Mutations in a minibinder against a Thioalkalivibrio polymer-forming cytoskeletal protein

Target, the polymer-forming cytoskeletal protein (possibly one domain of it): MIGRKKGRGSKRTRRVDTMIGENAVVRGELEFSGGLYVEGRVVGSIRAPSDPSAVLMVAPQGVVEGQVMVPHLVVNGEVRGDMHMSEYVELGATARLHGHLYYKSLQITEGASIDGQLERMEEPLQGELEEPPVEESEPQTAVS

Starting binder, 71 residues: GPPPSREYDLDEILDEIRNGRIPAGLEELRVDPARREMIFVTPNGTITIRDPSKSEQEVRDLKAAFDRAAQ

Co-folded model of the target and the binder:
Amino acid sequence: MIGRKKGRGSKRTRRVDTMIGENAVVRGELEFSGGLYVEGRVVGSIRAPSDPSAVLMVAPQGVVEGQVMVPHLVVNGEVRGDMHMSEYVELGATARLHGHLYYKSLQITEGASIDGQLERMEEPLQGELEEPPVEESEPQTAVS
Amino acid sequence: GPPPSREYDLDEILDEIRNGRIPAGLEELRVDPARREMIFVTPNGTITIRDPSKSEQEVRDLKAAFDRAAQ
């Protein structure tokens, strides 16, 4: 249950266009657009190269192993491997991540666990004019 | 009493601690520097992060910053 639900028909409800059911195992490369909901197991790669609004959603019982290259990632199950170029990452209470996560924005709910390297990406399209925040103390040490 | 579950922005949590503040809803920070582990304790549970790319000293420094802010 998403905690911001305002009854039926909320515009914030994520759509599901493709579903990998609980009893399915997919091996190889999976390319999608729109919303992909994984209840089963995917071993290999999941990519959404032609849809900048695509969302991968991993159900509590879902398992993804390998590479994930999507703009938006919502995890309530398990993802193992490398997760690249996620614009927005949401970890629910049952989320378990292992490996390397490259992210711009990471929201974490109590219960979630991460075991692996977290690498925050800079925001290339919006960050240039804003400059890093200038602290009243030192101008600059850019530290990652 | 335990408040409703909430989402936390990781970088905001870390930034607040570094600036001498306790993030809203965060009760305790437990660490294990040898395991590169940080456990963020809230009324409703924990967020557990183990990040091998951080040094033991970085983990200790985060804990020390939290402890100073919590005084």

The site ran mainly from the target's Tyr103 to Arg120, two stretches of strand joined by a loop at Glu110, Gly111 and Ala112. The binder's first strand and the start of its first helix made backbone hydrogen bonds with the target's Ile108 and Leu106, while its fourth strand paired with Gly111 through Gly116. Below, residues numbered up to 71 are the binder's, and all higher numbers are the target's. Every structure and outcome was predicted computationally, and none was tested by experiment.

Mutant 1. Asparagine went in place of Thr46, a fourth-strand residue whose backbone hydrogen-bonded to the target's Gly111. The substitution enhanced predicted affinity and was carried forward as the running best. The Gly111 bond remained. The binder's Arg6 and Asn44 gained hydrogen bonds to Glu110, while Tyr8 lost one, so the benefit probably came indirectly, from a better fit around the target's loop.

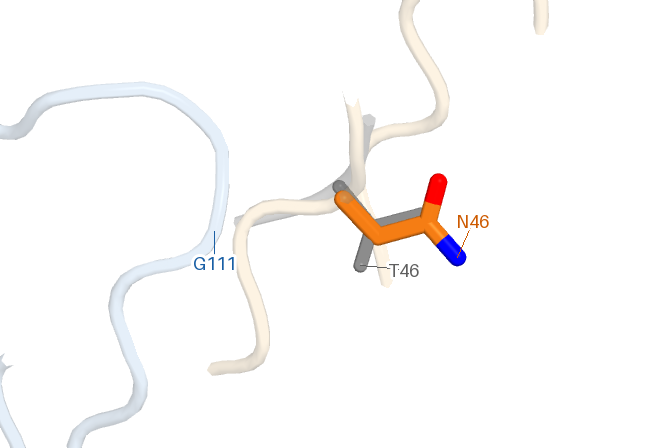
Asparagine in place of Thr46 beside Gly111, with the old side chain gray, the new one orange and the target blue. Here and below, any dashes link polar atoms that lie close in one sampled model; some don't hold up in repeat predictions, and the text doesn't count them.

Mutant 2. Arginine went in place of Asn46, methionine in place of Arg50 and glutamate in place of Asp51, all on the fourth strand. The old residues had bonded to Gly111, formed a salt bridge with Asp115 and rested against Gln117, respectively. The bottom line was much poorer predicted binding. Glu51 reached the Leu118 backbone, but the salt bridge disappeared, as did hydrogen bonds from Arg6 and Asn44 to Glu110. Either loss could have contributed.

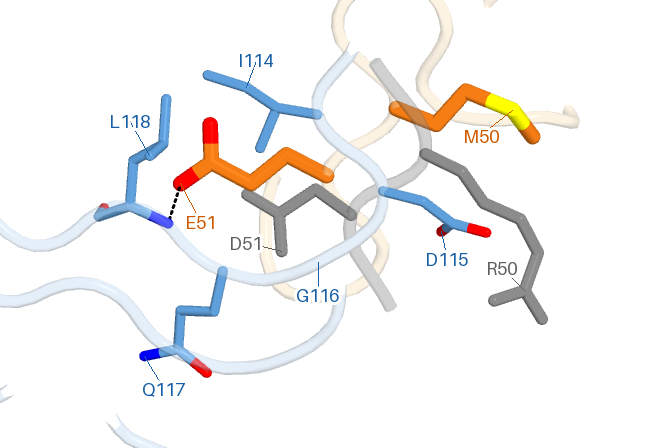
Methionine in place of Arg50 and glutamate in place of Asp51, with target residues Ile114 through Leu118.

Mutant 3. Histidine went in place of Arg6, a loop residue that lay against Glu110 and made backbone hydrogen bonds with it. Taken on its own, the mutation appeared to disfavor binding in the prediction. His6 still touched Glu110 but lost the bonds. A shorter, mostly neutral side chain probably suited this acidic spot less well.

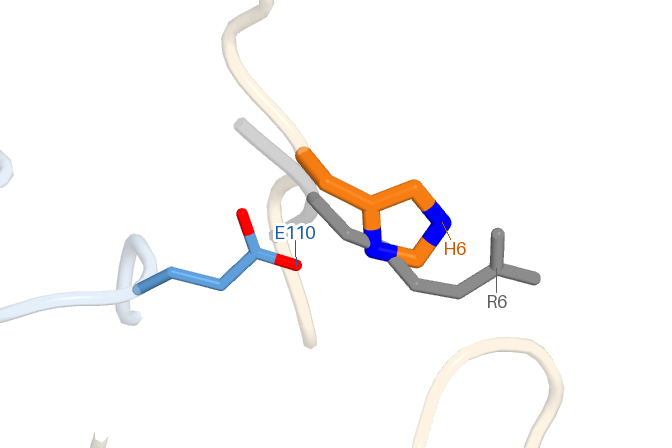
Histidine in place of Arg6, with the target's Glu110.

Mutant 4. Arginine went in place of Ser5, phenylalanine in place of Tyr8 and glutamate in place of Arg50. Ser5 had grazed the target, Tyr8 had paired with Ile108 and leaned on Glu110, and Arg50 had bridged to Asp115. So edited, the binder was expected to bind far less strongly. Phe8 kept its contacts and Arg5 reached Ala93 and Thr109, but Glu50 set a negative charge beside Asp115. Repulsion was a plausible cause, though it was not isolated.

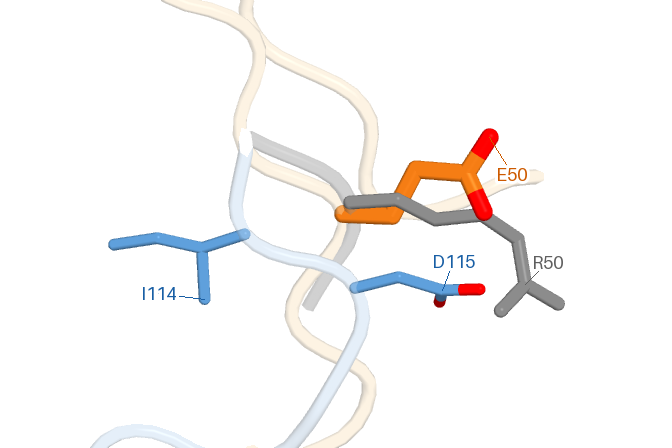
Glutamate in place of Arg50, with the target's Ile114 and Asp115.

Mutant 5. Tyrosine went in place of both Thr48 and Arg50, and methionine in place of Asp51. These fourth-strand residues had touched Ser113, Asp115 and Gln117, respectively. Relative to the running best, the set was predicted to be highly detrimental. No reliable binding arrangement emerged. Crowding of the paired strands and loss of the salt bridge were both possible reasons.

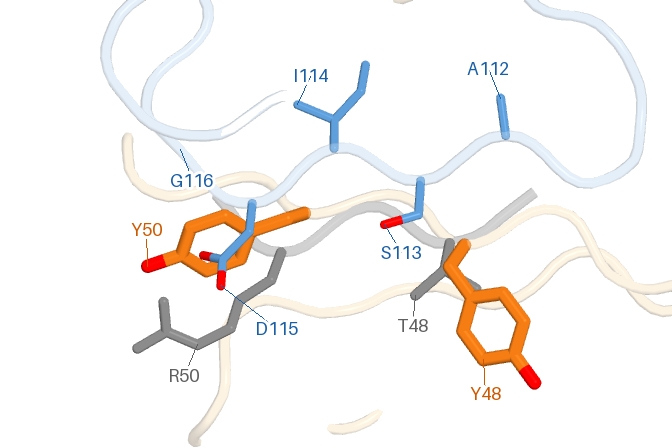
Tyrosines in place of Thr48 and Arg50, overlaid on the earlier pose beside target residues Ala112 through Gly116.

Mutant 6. Histidine went in place of Asn46, the backbone partner of Gly111. The substitution reduced predicted affinity. The Gly111 bond survived, but Arg6, Asn44 and Ile47 each lost a contact with Glu110. As with threonine and arginine here, Asn44 lacked its hydrogen bond, suggesting that asparagine at 46 helped position the neighboring binder loop.

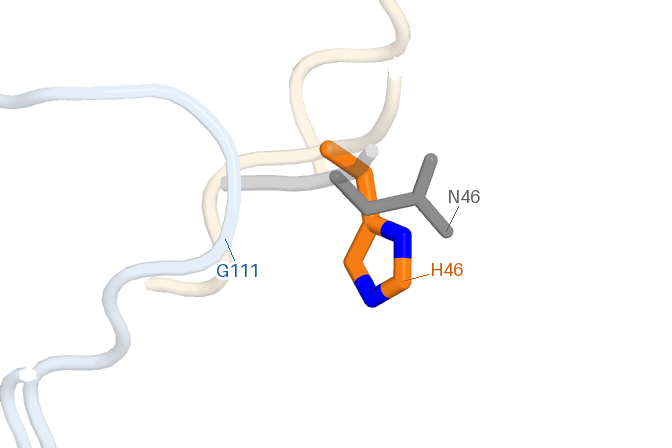
Histidine in place of Asn46, with the target's Gly111.

Mutant 7. Glutamate went in place of Arg6, arginine in place of Asp11 and alanine in place of Gly45. Arg6 had bonded to Glu110, Asp11 in the first helix to Tyr103 and Arg120, and Gly45 had only skimmed the target's loop. The net result was far poorer predicted binding. The complex could not be modelled with confidence. Both charge reversals would have faced like charges, at Glu110 and Arg120, which may have explained it.

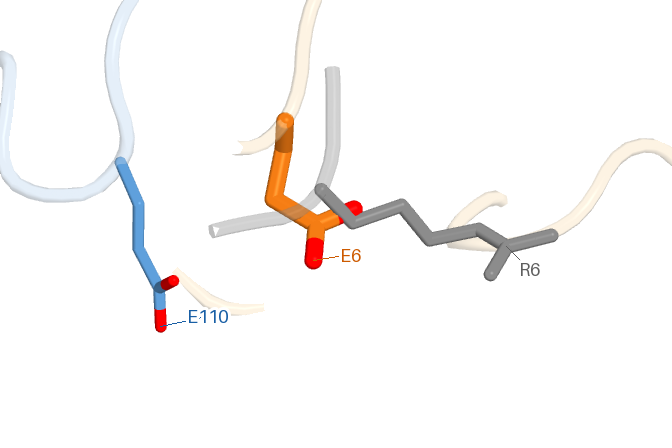
Glutamate in place of Arg6, with the target's Glu110.

Mutant 8. Tyrosine went in place of Pro52, which sat just past the fourth strand against Gly116 and Gln117. By itself, this appeared to disfavor predicted binding strongly. Tyr52 lay on Leu118 instead, and the binder's Ile49 lost touch with Ile114. The compact, rigid proline probably kept this end of the strand seated.

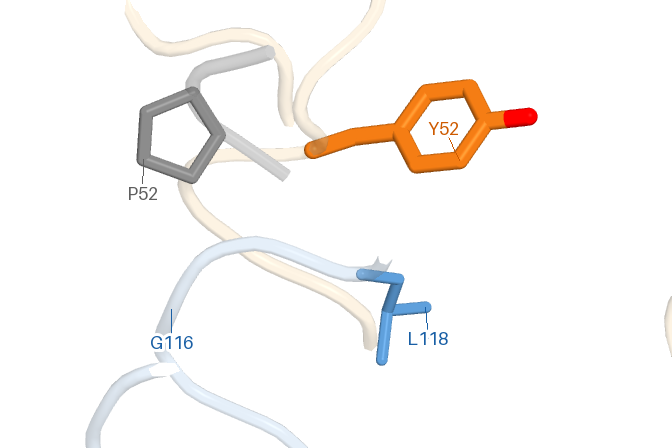
Tyrosine in place of Pro52 near the target's Gly116 and Leu118, with the old binder overlaid on the new pose.

Mutant 9. Valine went in place of Asp11, which had a hydrogen bond to Tyr103 and a salt bridge with Arg120. With this mutation, the binder was predicted to bind much less strongly. Val11 still touched Arg120 but could make neither polar interaction, which suggested that the carboxylate mattered more than filling the space.

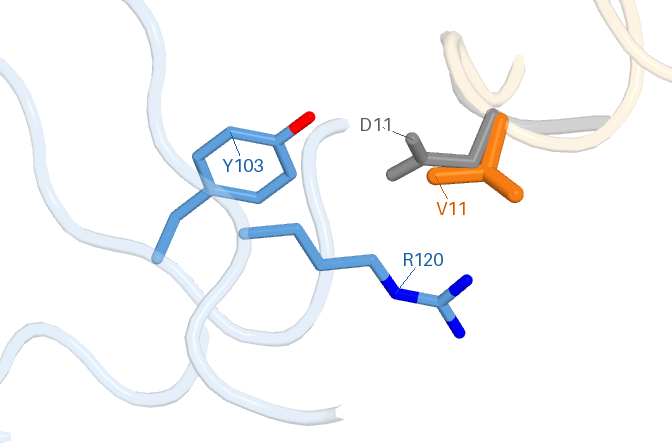
Valine in place of Asp11 near the target's Tyr103 and Arg120, with the old binder overlaid on the new pose.

Mutant 10. Arginine went in place of Asp9, phenylalanine in place of Ile49 and asparagine in place of Asp51. Asp9, on the first strand, had hydrogen-bonded to Gln107, while Ile49 had packed against Ile114 and Asp51 against Gln117. The trio was computed to be very detrimental to binding. Arg9 bonded to Ser105 instead, Phe49 additionally reached Leu118, and Asn51 made only glancing contact. These shifts did not clearly explain so large a drop.

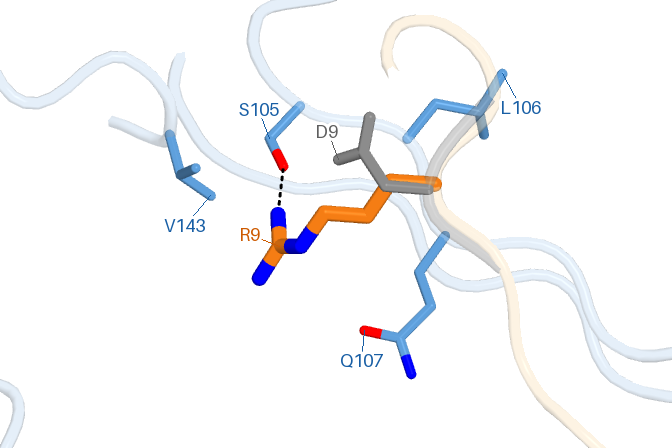
Arginine in place of Asp9, with the target's Ser105, Leu106 and Gln107.

Mutant 11. Glycine went in place of Ile47, a fourth-strand residue nestled against Ile108, Thr109 and Glu110. The substitution sharply reduced predicted affinity. No dependable pose was found. Glycine removed the hydrophobic side chain and favors strands poorly, so both packing and backbone pairing may have suffered.

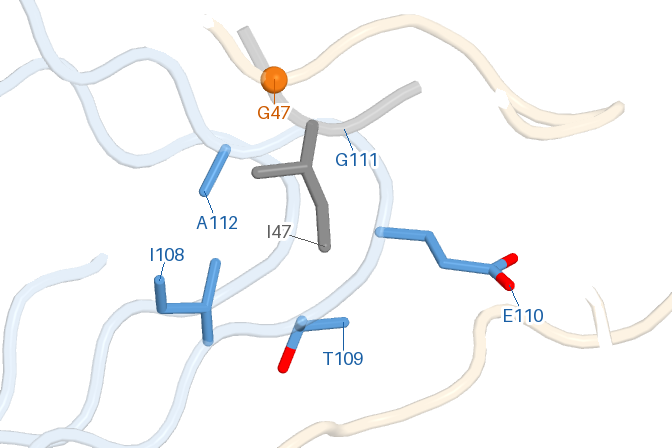
Glycine in place of Ile47, with target residues Ile108 through Ala112.

Mutant 12. Glutamine went in place of Tyr8, asparagine in place of Ile47 and arginine in place of Asp51. Tyr8 and Ile47 had both contacted Ile108 and Glu110, and Asp51 had touched Gln117. On balance, predicted binding was much poorer. The binder again had no convincing placement. A polar residue at 47 plausibly lost the same packing as glycine, though the other mutations may have shared responsibility.

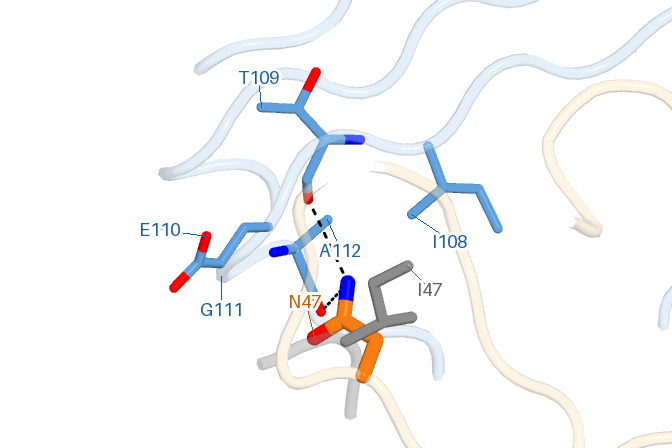
Asparagine in place of Ile47, with target residues Ile108 through Ala112.

Mutant 13. Aspartate went in place of Arg6, the loop residue bonded to Glu110. Alone, it appeared to weaken modelled binding. Asp6 lost the backbone bonds and brought a like charge close to Glu110. Since histidine also fared worse, losing arginine's fit probably mattered apart from any repulsion.

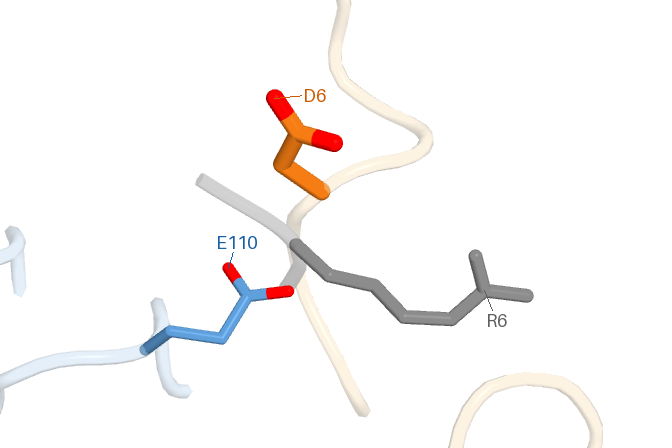
Aspartate in place of Arg6, with the target's Glu110.

Mutant 14. Tryptophan went in place of Asp51, which ended the fourth strand against Gln117. The edited binder was expected to bind far more weakly. Trp51 only brushed Gly116, and Asn44 lost its bond to Glu110, although the binder's Lys54 and Tyr8 gained bonds to Gln117 and Glu110. The large ring apparently found nowhere useful to pack.

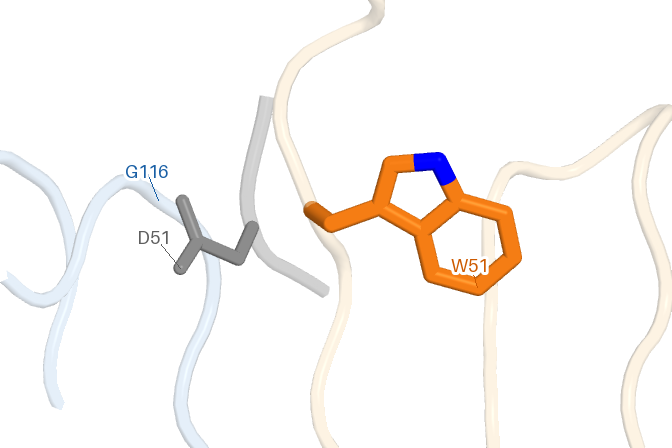
Tryptophan in place of Asp51 near the target's Gly116, with the old binder overlaid on the new pose.

Mutant 15. Glutamate went in place of Arg6, tyrosine in place of Leu10 and leucine in place of Ile49. Arg6 had held Glu110, Leu10 at the start of the first helix had packed against Leu106 and Ile108, and Ile49 against Ile114. Against the running best, the combination was predicted to be strongly detrimental. Tyr10 and Leu49 kept their contacts and both reached Leu118, while Glu6 scarcely met the target. Losing Arg6 probably contributed, and crowding near Leu118 may have added to it.

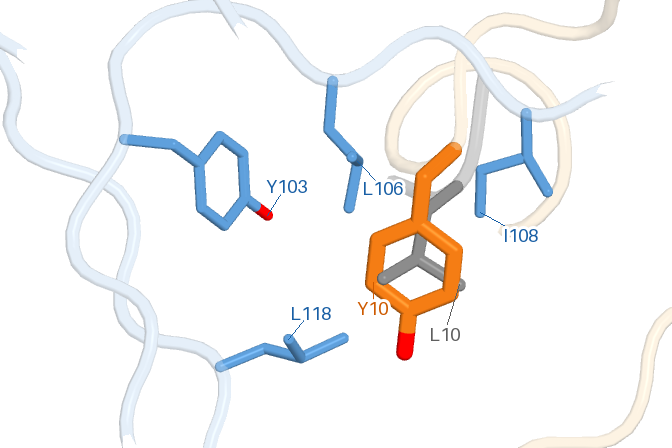
Tyrosine in place of Leu10, with the target's Tyr103, Leu106, Ile108 and Leu118.

Mutant 16. Aspartate went in place of Asn44, a loop residue hydrogen-bonded to Glu110. The substitution greatly reduced predicted affinity. Asp44 stayed against Glu110 without the bond. With size nearly unchanged, the likely cause was exchanging a hydrogen-bond donor for a repelling charge.

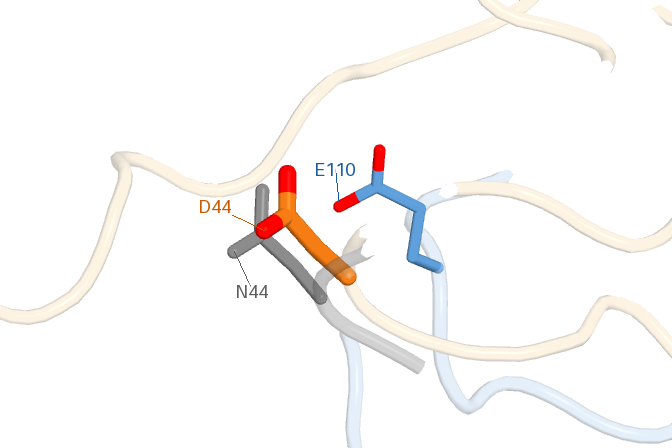
Aspartate in place of Asn44, with the target's Glu110.

Mutant 17. Alanine went in place of Ser5, isoleucine in place of Glu7 and leucine in place of Ile13. Ser5 had grazed Thr109 and Glu110, Glu7 on the first strand had touched Gln107 and the like-charged Glu90, and Ile13 had no lasting target contact. The bottom line was improved predicted binding, and all three were carried forward. Ile7 packed against Gln107 and Thr109, Asp9 bonded to Ser105, and Ala5 and Leu13 remained peripheral. Trading repulsion for a strand-favoring hydrophobic residue at 7 was a plausible reason, but no mutant separated the three.

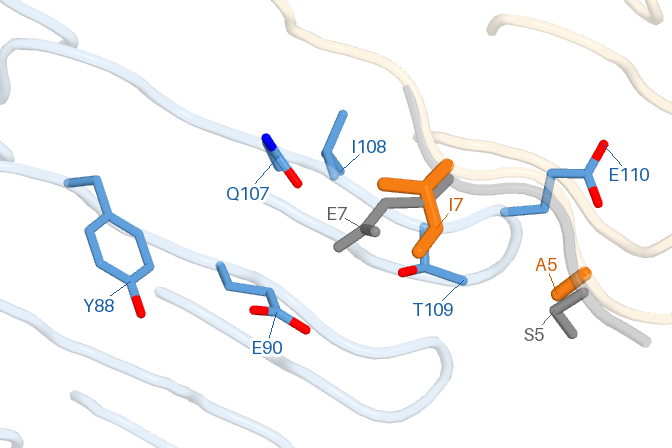
Isoleucine in place of Glu7 and alanine in place of Ser5, with the target's Glu90, Gln107, Thr109 and Glu110.

Mutant 18. Glutamate went in place of Asp9, valine in place of Leu10 and glycine in place of Ser53. The old residues had contacted Ser105, Leu106 and Gln117, respectively. Taken together, the mutations appeared roughly binding-neutral in the prediction and were not kept. Glu9 bonded to the Leu106 backbone, Val10 packed against Leu106 and Ile108, and Gly53 largely let go of Gln117. Small gains and losses may have cancelled.

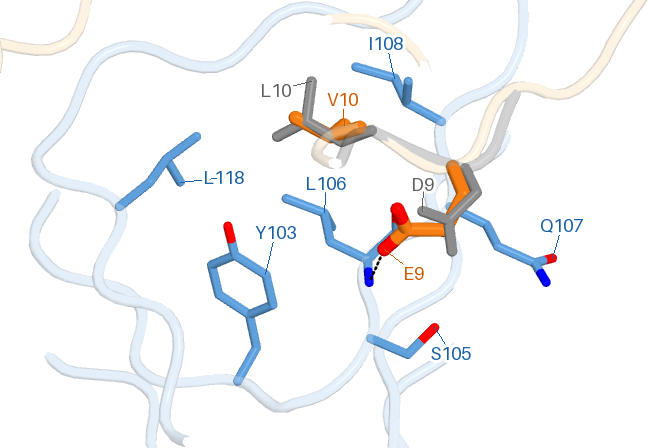
Valine in place of Leu10 and glutamate in place of Asp9, with target residues Ser105 through Ile108.

The best design overall was mutant 17, carrying Ala5, Ile7, Leu13 and Asn46. It was predicted to bind far better than the starting binder, with a confidently modelled interface.

Final binder: GPPPARIYDLDELLDEIRNGRIPAGLEELRVDPARREMIFVTPNGNITIRDPSKSEQEVRDLKAAFDRAAQ

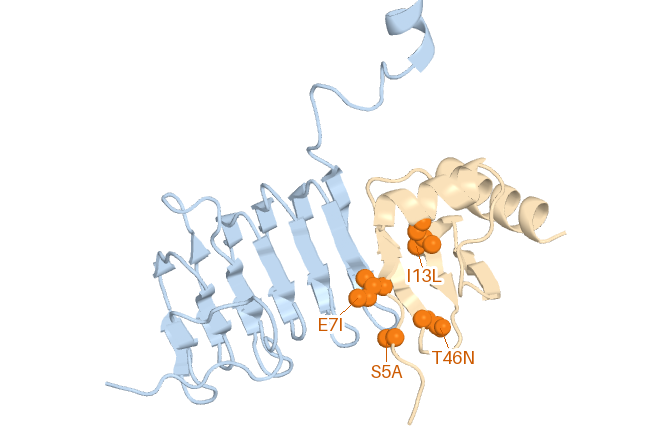
The final complex, with the target pale blue, the binder pale orange and side chains that differ from the start as orange spheres.

For this target, the predictions favored backbone pairing along both Leu106 to Glu110 and Gly111 to Gly116, supported by hydrophobic side chains at binder positions 10, 47 and 49. Removing the Ile47 side chain was especially costly. Around the target's Glu110 they favored Arg6 and the hydrogen-bond donor Asn44, with Asn46 nearby. Toward the far end of the site they favored an acid at 11 for Tyr103 and Arg120, and small Asp51 and Pro52 beside Gly116 to Leu118. Arg50 opposite Asp115 and an uncharged, hydrophobic residue at 7 also looked preferable, although both were tested only in combinations. The predictions argued against acids facing Glu110, against bulky aromatics at 51 or 52 and, less certainly, against acids facing Asp115 or Glu90.